# A nanobody against the small subunit of nitrite reductase

The target is the nitrite reductase (NADH) small subunit from Bacillales.

Target sequence: MSVTREMVKVMRLEELKPQIGKEVRVGDESVALFRLSNGEVRAVSNRCPHKNGPLAEGIVSGEFVFCPLHDWKISLTTGEVQKPDDGCIQTYETAVIDGYVYIGGLKEHEKHHPDR

Starting nanobody, numbered sequentially rather than by an antibody scheme: QLQLVESGGGLVQPGGSLRLSCAASGFLLDDDDEAWVRQPHGKGLEYIATIDTDGGNTWYSDSVKGRFTISRDNAKNTLYLQMNSLKPEDTAMYYCARLEPLEPGIIEVYKGQGTQVTVSS

Co-folded model of the target and the binder:
Amino acid sequence: MSVTREMVKVMRLEELKPQIGKEVRVGDESVALFRLSNGEVRAVSNRCPHKNGPLAEGIVSGEFVFCPLHDWKISLTTGEVQKPDDGCIQTYETAVIDGYVYIGGLKEHEKHHPDR
Amino acid sequence: QLQLVESGGGLVQPGGSLRLSCAASGFLLDDDDEAWVRQPHGKGLEYIATIDTDGGNTWYSDSVKGRFTISRDNAKNTLYLQMNSLKPEDTAMYYCARLEPLEPGIIEVYKGQGTQVTVSS
């Protein structure tokens, strides 16, 4: 069964410089975008699992980003925090269409914020 | 109920050709932009071709430009991808997709189940 997915246009690909992260807000979520040295785009939650460090400001090496607060090493491909630390972060779909970057997979079809 | 059903995949040798089809039901193809999207094993999705609502504008990624052609037949409500000069790096699951504009800067993507294309000697 096909599942629909909203994709949000966020910036031109040219604005996403290799190895320099960019924060974008998509709905209620803060997302860190990265363009890896091989040209691929990655999108992850901008909130490091420890103390919510802003991952878009982190140093990128290969497919990993280092949280600027405590240097937690996190895979931009899998979202997994590398040893000796522990945890994971949400990854998001990305697409490059007609020179623009889109992000999808936001809110994995569940109600995370019930009515207040 | 919306459905997109891809067909036409298979095993082909390098340099060969395949034509993929995507039958749409529950909506008309001429109401929205459509795309072909592929996913090589273990890698992310790559949007490779789009066609707008009137068929006048197409876009292709650099990886397929000049080799692949997107088209549609509105009478049959069917989207096509003609793939020529196939290479091993074209091996992937191929999906058709409907790109519905919801708001400025936001599209809703309906993606089918996919059809496998394998390019190997």

Every structure here is predicted, and every binding outcome is inferred from those predictions, not measured.

## The surface around target Met7 and Ile97

What happens with arginine in place of the nanobody's Trp59, which rests on target Ile97 and Asp98, and phenylalanine in place of Ile107, which contacts target Met7 and Tyr102? The mutant is computed to be strongly unfavorable against the starting design. No reliable pose emerges, perhaps because two hydrophobic contacts are disturbed at once.

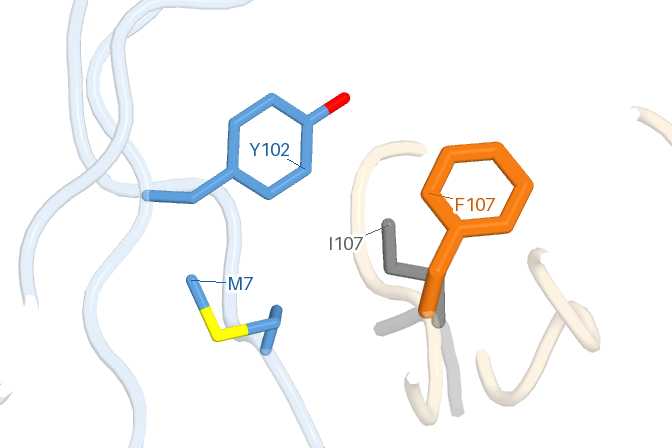
Phenylalanine in place of Ile107, overlaid on the earlier pose, with the old side chain gray, the new one orange, and target Met7 and Tyr102 blue. The close-ups each come from a single predicted structure, whose polar contacts are dashed; the discussion ignores those that don't recur across predictions.

Nanobody Ile107 and Val109 both touch target Met7 and form backbone hydrogen bonds with target Met7 and Arg5, respectively. What about leucine in place of Ile107 and tryptophan in place of Val109? This is expected to be a far weaker binder. Its placement is uncertain, possibly because both mutations remove beta-branched residues, which favor an extended strand.

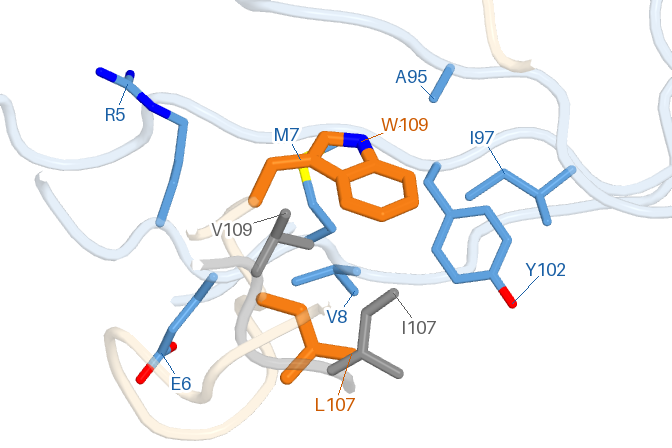
Leucine at 107 and tryptophan at 109, overlaid near target Arg5, Met7 and Tyr102.

Suppose we put tryptophan in place of both Thr50 and Val109, glycine in place of Trp59, and methionine in place of Ile107. Thr50 only grazes target Ile97, while the others cover target Met7 or Ile97. How does this fare? It is computed to be highly unfavorable. The complex is unresolved, and the new rings may be poor substitutes for the original packing.

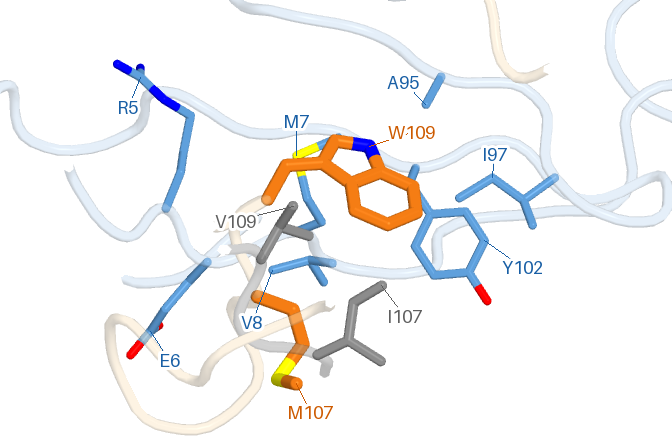
Methionine at 107 and tryptophan at 109, overlaid near target Met7, Ile97 and Tyr102.

## The strand from target Thr4 to Lys9

Nanobody Gly105, Ile106, Val109 and Tyr110 meet target Lys9, Val8, Met7 and Thr4, respectively. What follows from tyrosine in place of Gly105, phenylalanine in place of Ile106, asparagine in place of Val109 and histidine in place of Tyr110? A much weaker binder is expected. Without a dependable pose the cause is unclear, though polar asparagine seems a poor partner for methionine.

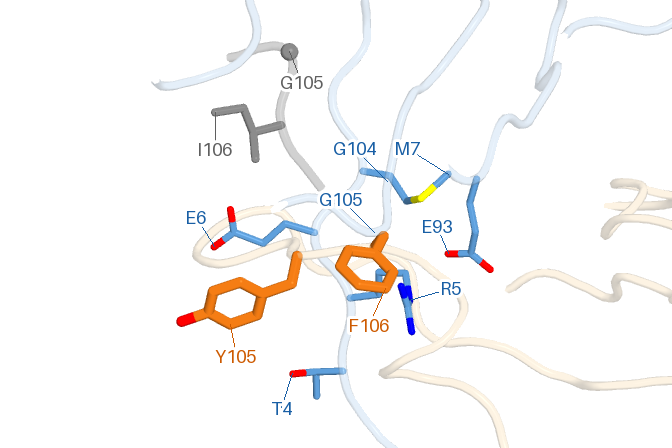
Tyrosine at 105 and phenylalanine at 106, overlaid on the earlier pose with target Arg5, Glu6 and Met7.

How does the pair covering target Met7 respond to threonine in place of Ile107 and tyrosine in place of Val109? The combination is computed to be very unfavorable, and no trustworthy pose appears. Threonine keeps the branching but adds polarity, and tyrosine adds bulk, so either could upset the fit.

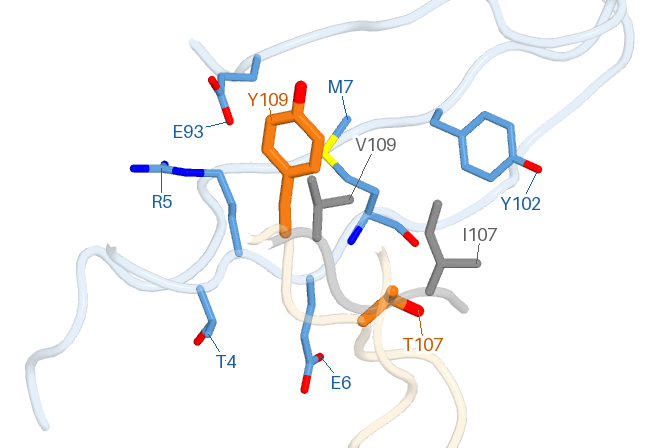
Threonine at 107 and tyrosine at 109, overlaid near target Arg5, Met7 and Tyr102.

Nanobody Leu102 touches target Glu6, Ile106 touches target Val8, and Glu108 and Tyr110 share target Thr4. What of isoleucine in place of Leu102, valine in place of Ile106, methionine in place of Glu108 and arginine in place of Tyr110? The mutant is expected to be a far weaker binder. It has no settled pose, suggesting that Ile107 and Val109 cannot hold the interface without their neighbors.

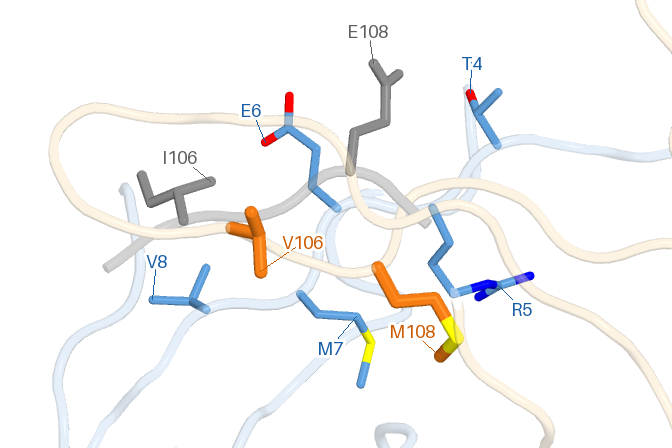
Methionine at 108 and valine at 106, overlaid near target Thr4, Glu6 and Val8.

Now take glutamine in place of both Gly105 and Val109, leucine in place of Ile107, and lysine in place of Glu108. The first three positions pair with the target's backbone, and the last leans on target Thr4. What results? The set is computed to be strongly unfavorable, leaving the starting design as the running best. The pose is lost, perhaps because backbone pairing needs well-fitting side chains to support it.

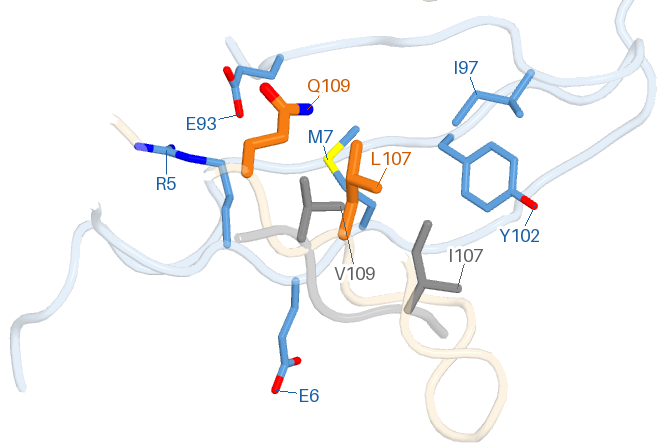
Leucine at 107 and glutamine at 109, overlaid near target Arg5, Met7 and Tyr102.

## Target Glu6, Asp98 and their neighbors

Nanobody Leu29 has no lasting target contact, and Glu108 lies against target Thr4. What do isoleucine in place of Leu29 and arginine in place of Glu108 do? This mutant is expected to be a stronger binder and becomes the running best. Arg108 still touches target Thr4 and adds a salt bridge to target Glu6. That charge pairing is the likely reason, although the two mutations are not tested separately.

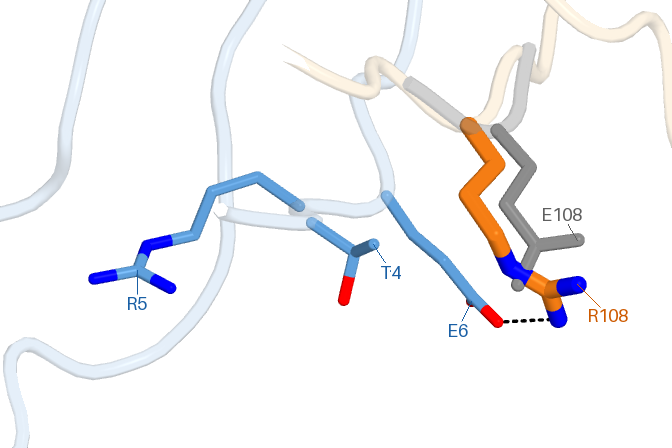
Arginine in place of Glu108, with target Thr4, Arg5 and Glu6.

What about lysine in place of Trp59, which covers target Ile97 and Asp98, with histidine in place of Leu102, which rests on target Glu6? The pair is computed to be unfavorable. Lys59 forms a salt bridge with target Asp98 but gives up the ring's packing. His102 only brushes target Glu6, against which nanobody Arg108 now settles. An exposed charge pair probably does not repay the lost nonpolar contact.

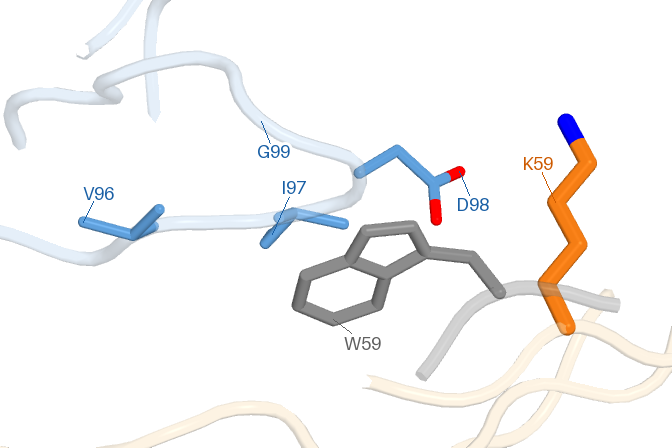
Lysine in place of Trp59, with target Ile97 and Asp98.

Consider tyrosine in place of Thr50, valine in place of Gly105, leucine in place of Ile107 and aspartate in place of Arg108. The old residues sit by target Ile97, Lys9, Met7 and Glu6, respectively. Which way does this go? A far weaker binder is expected. No pose is convincing, and one plausible contributor is an acid facing target Glu6 where the salt bridge was.

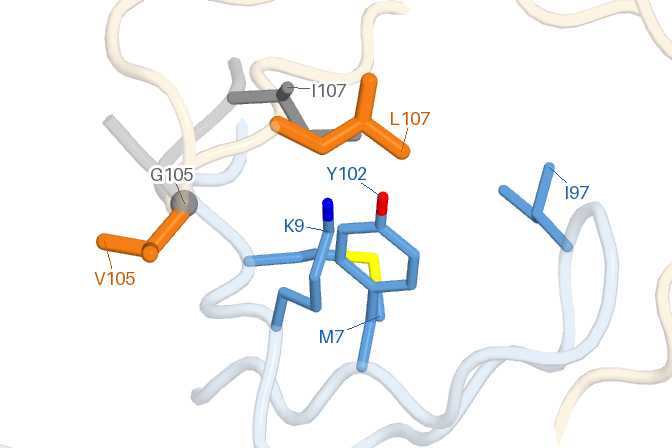
Leucine at 107 and valine at 105, with target Met7, Lys9 and Tyr102.

Nanobody Ile106 now just skims target Met7 and Val8, while Ile107 sits on target Met7 and Tyr102. What comes of phenylalanine in place of Ile106 and aspartate in place of Ile107? The result is computed to be highly unfavorable. The nanobody cannot be placed reliably, possibly because burying a charge against those hydrophobic side chains is costly.

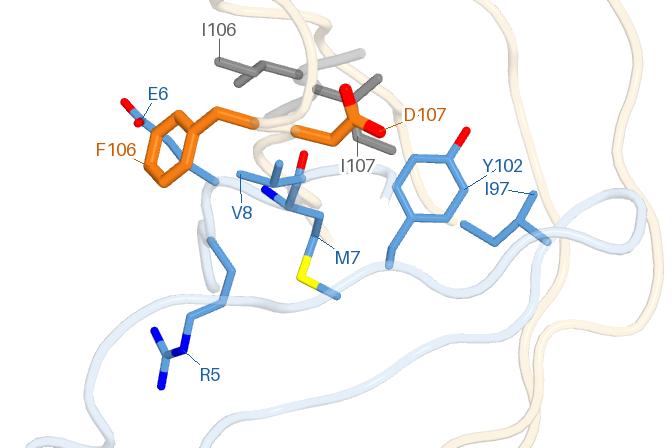
Aspartate at 107 and phenylalanine at 106, overlaid near target Met7, Val8 and Tyr102.

## Target Thr4, Arg5 and Met7

Nanobody Gly105 and Val109 bond to the backbone of target Lys9 and Arg5, Ile106 grazes target Val8, and Tyr110 rests on target Thr4. What if we put aspartate in place of both Gly105 and Tyr110, leucine in place of Ile106, and isoleucine in place of Val109? This is computed to be favorable, and all four mutations join the running best.

Both backbone bonds persist, Leu106 makes only light contact, and Asp110 hydrogen-bonds to target Thr4, though nanobody Gln113 loses its packing against target Met1. Ile109 reaches target Met7, a contact valine lacks in the preceding running best. Its extra carbon may improve the fit while preserving beta branching, but no single mutation can be credited.

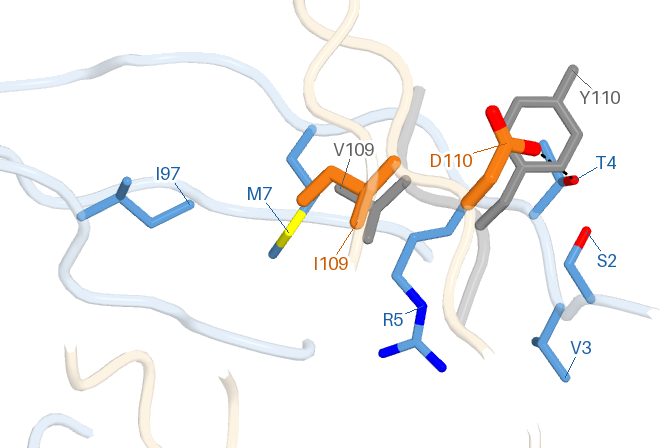
Isoleucine at 109 and aspartate at 110, with target Thr4, Arg5 and Met7.

Next come valine in place of Ile29, threonine in place of Asp30, glycine in place of Asp54 and tyrosine in place of Asp110. Only Asp110 has a steady contact, its hydrogen bond to target Thr4. What is the effect? The mutant is expected to be a stronger binder, so it takes over as the running best. Tyr110 again lies against target Thr4, while Arg108 leaves that residue. The contacts do not clearly explain the gain, though removing three acids may ease repulsion from acidic target residues.

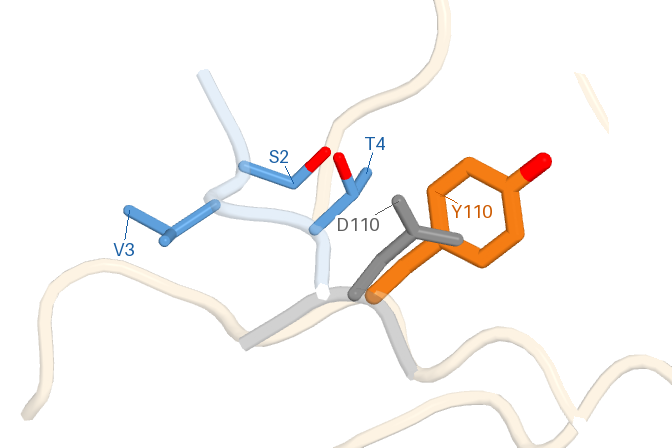
Tyrosine in place of Asp110, with target Ser2, Val3 and Thr4.

Nanobody Leu99 brushes target Ile97, and Asp105, Ile109 and Tyr110 meet target Lys9, Met7 and Thr4. How do phenylalanine in place of both Leu99 and Tyr110, serine in place of Asp105, and tryptophan in place of Ile109 fare? Together they are computed to be very unfavorable. As in the other mutants with a ring at 109, the pose is uncertain, which suggests limited room there.

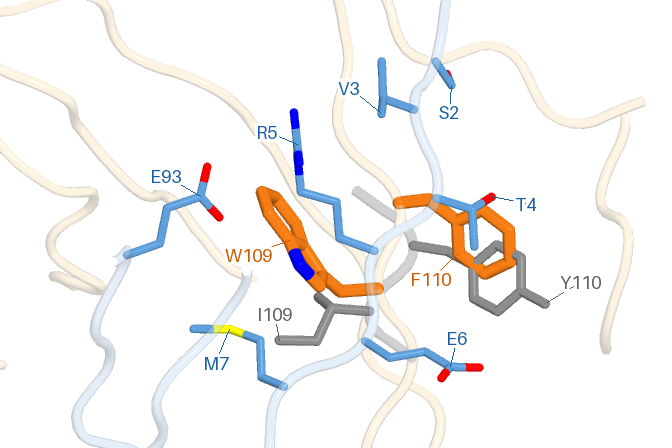
Tryptophan at 109 and phenylalanine at 110, with target Thr4, Arg5 and Met7.

Try alanine in place of Trp59, glutamine in place of Leu102, phenylalanine in place of Ile107 and serine in place of Tyr110. The old side chains press against target Ile97, Glu6, Met7 and Thr4, respectively. What would you predict? This is expected to be a much weaker binder. No clear complex forms, probably because several packing contacts change together.

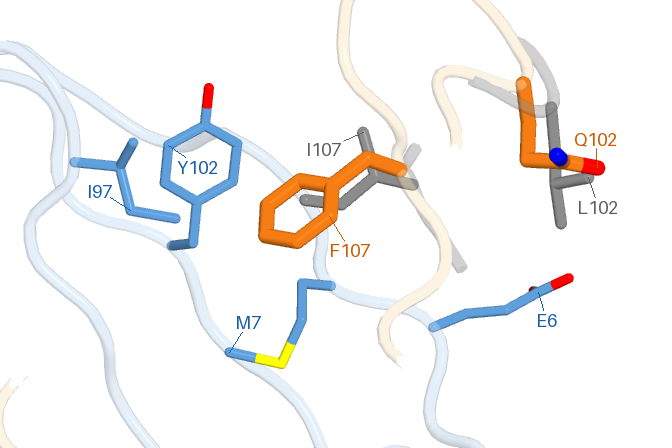
Phenylalanine at 107 and glutamine at 102, with target Glu6, Met7 and Tyr102.

Nanobody Thr30 has no regular partner, Asp105 bonds to target Lys9, Leu106 skims target Glu6 through Val8, and Ile109 touches target Met7. What about aspartate in place of Thr30, glycine in place of Asp105, threonine in place of Leu106 and valine in place of Ile109? The mutant is computed to be strongly unfavorable. The backbone bonds and the contact with target Met7 survive, while Arg108 loses its packing against target Glu6. These small shifts hardly explain so large a drop, though a flexible glycine and a smaller valine may loosen the strand.

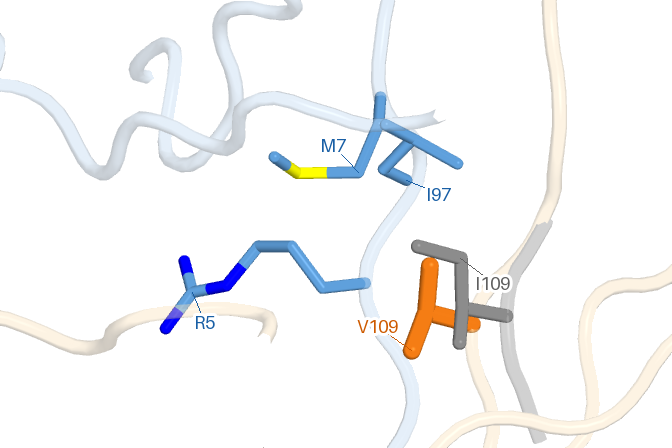
Valine in place of Ile109, with target Arg5, Met7 and Ile97.

Nanobody Glu103 makes no steady contact, whereas Asp105, Arg108 and Ile109 engage target Lys9, Glu6 and Met7. What follows from serine in place of Glu103, glycine in place of Asp105, glutamate in place of Arg108 and valine in place of Ile109? A far weaker binder is expected. The backbone pairing holds and Glu108 touches target Thr4, but its charge now sits near target Glu6. Repulsion probably contributes, as may the two mutations shared with the previous mutant.

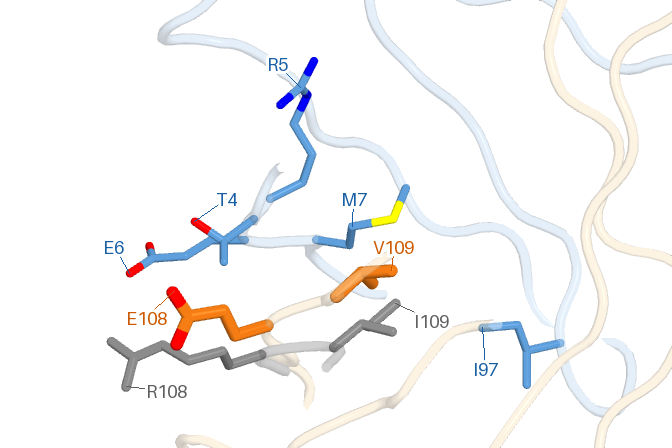
Valine at 109 and glutamate at 108, with target Thr4, Glu6 and Met7.

## The whole interface

The overall best is the mutant that introduces Val29, Thr30 and Gly54 and restores Tyr110, while inheriting Asp105, Leu106, Arg108 and Ile109. It is expected to be a far stronger binder than the starting design, and its interface is predicted with moderate confidence.

Final sequence: QLQLVESGGGLVQPGGSLRLSCAASGFLVTDDDEAWVRQPHGKGLEYIATIDTGGGNTWYSDSVKGRFTISRDNAKNTLYLQMNSLKPEDTAMYYCARLEPLEPDLIRIYKGQGTQVTVSS

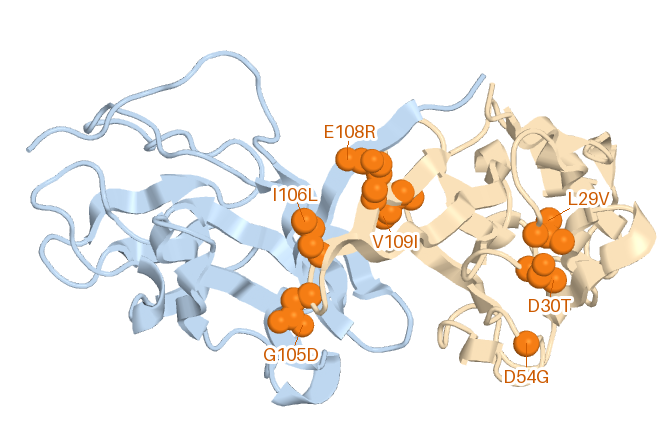
The final complex, with the target pale blue, the nanobody pale orange, and side chains that differ from the start as orange spheres.

The predictions favor a strand paired with the target's own, in which nanobody residues 105, 107, 109 and 111 bond to the backbone of target Lys9, Met7, Arg5 and Val3. Beyond it, nanobody Gln113 bonds to the backbone of target Met1. Target Met7 appears best served by beta-branched hydrophobic residues, preferably isoleucine, at 107 and 109, and target Glu6 by arginine at 108 with Leu102 alongside. Aromatic rings complete the interface, with Tyr110 on target Thr4, Tyr47 on target Ala95 and Ile97, and Trp59 on target Ile97 and Asp98.

Because the mutations come in groups, each preference is an inference. Still, the predictions argue against replacing nanobody Ile107, Trp59 or Leu102, against rings or polar side chains at 109, and against an acid at 108.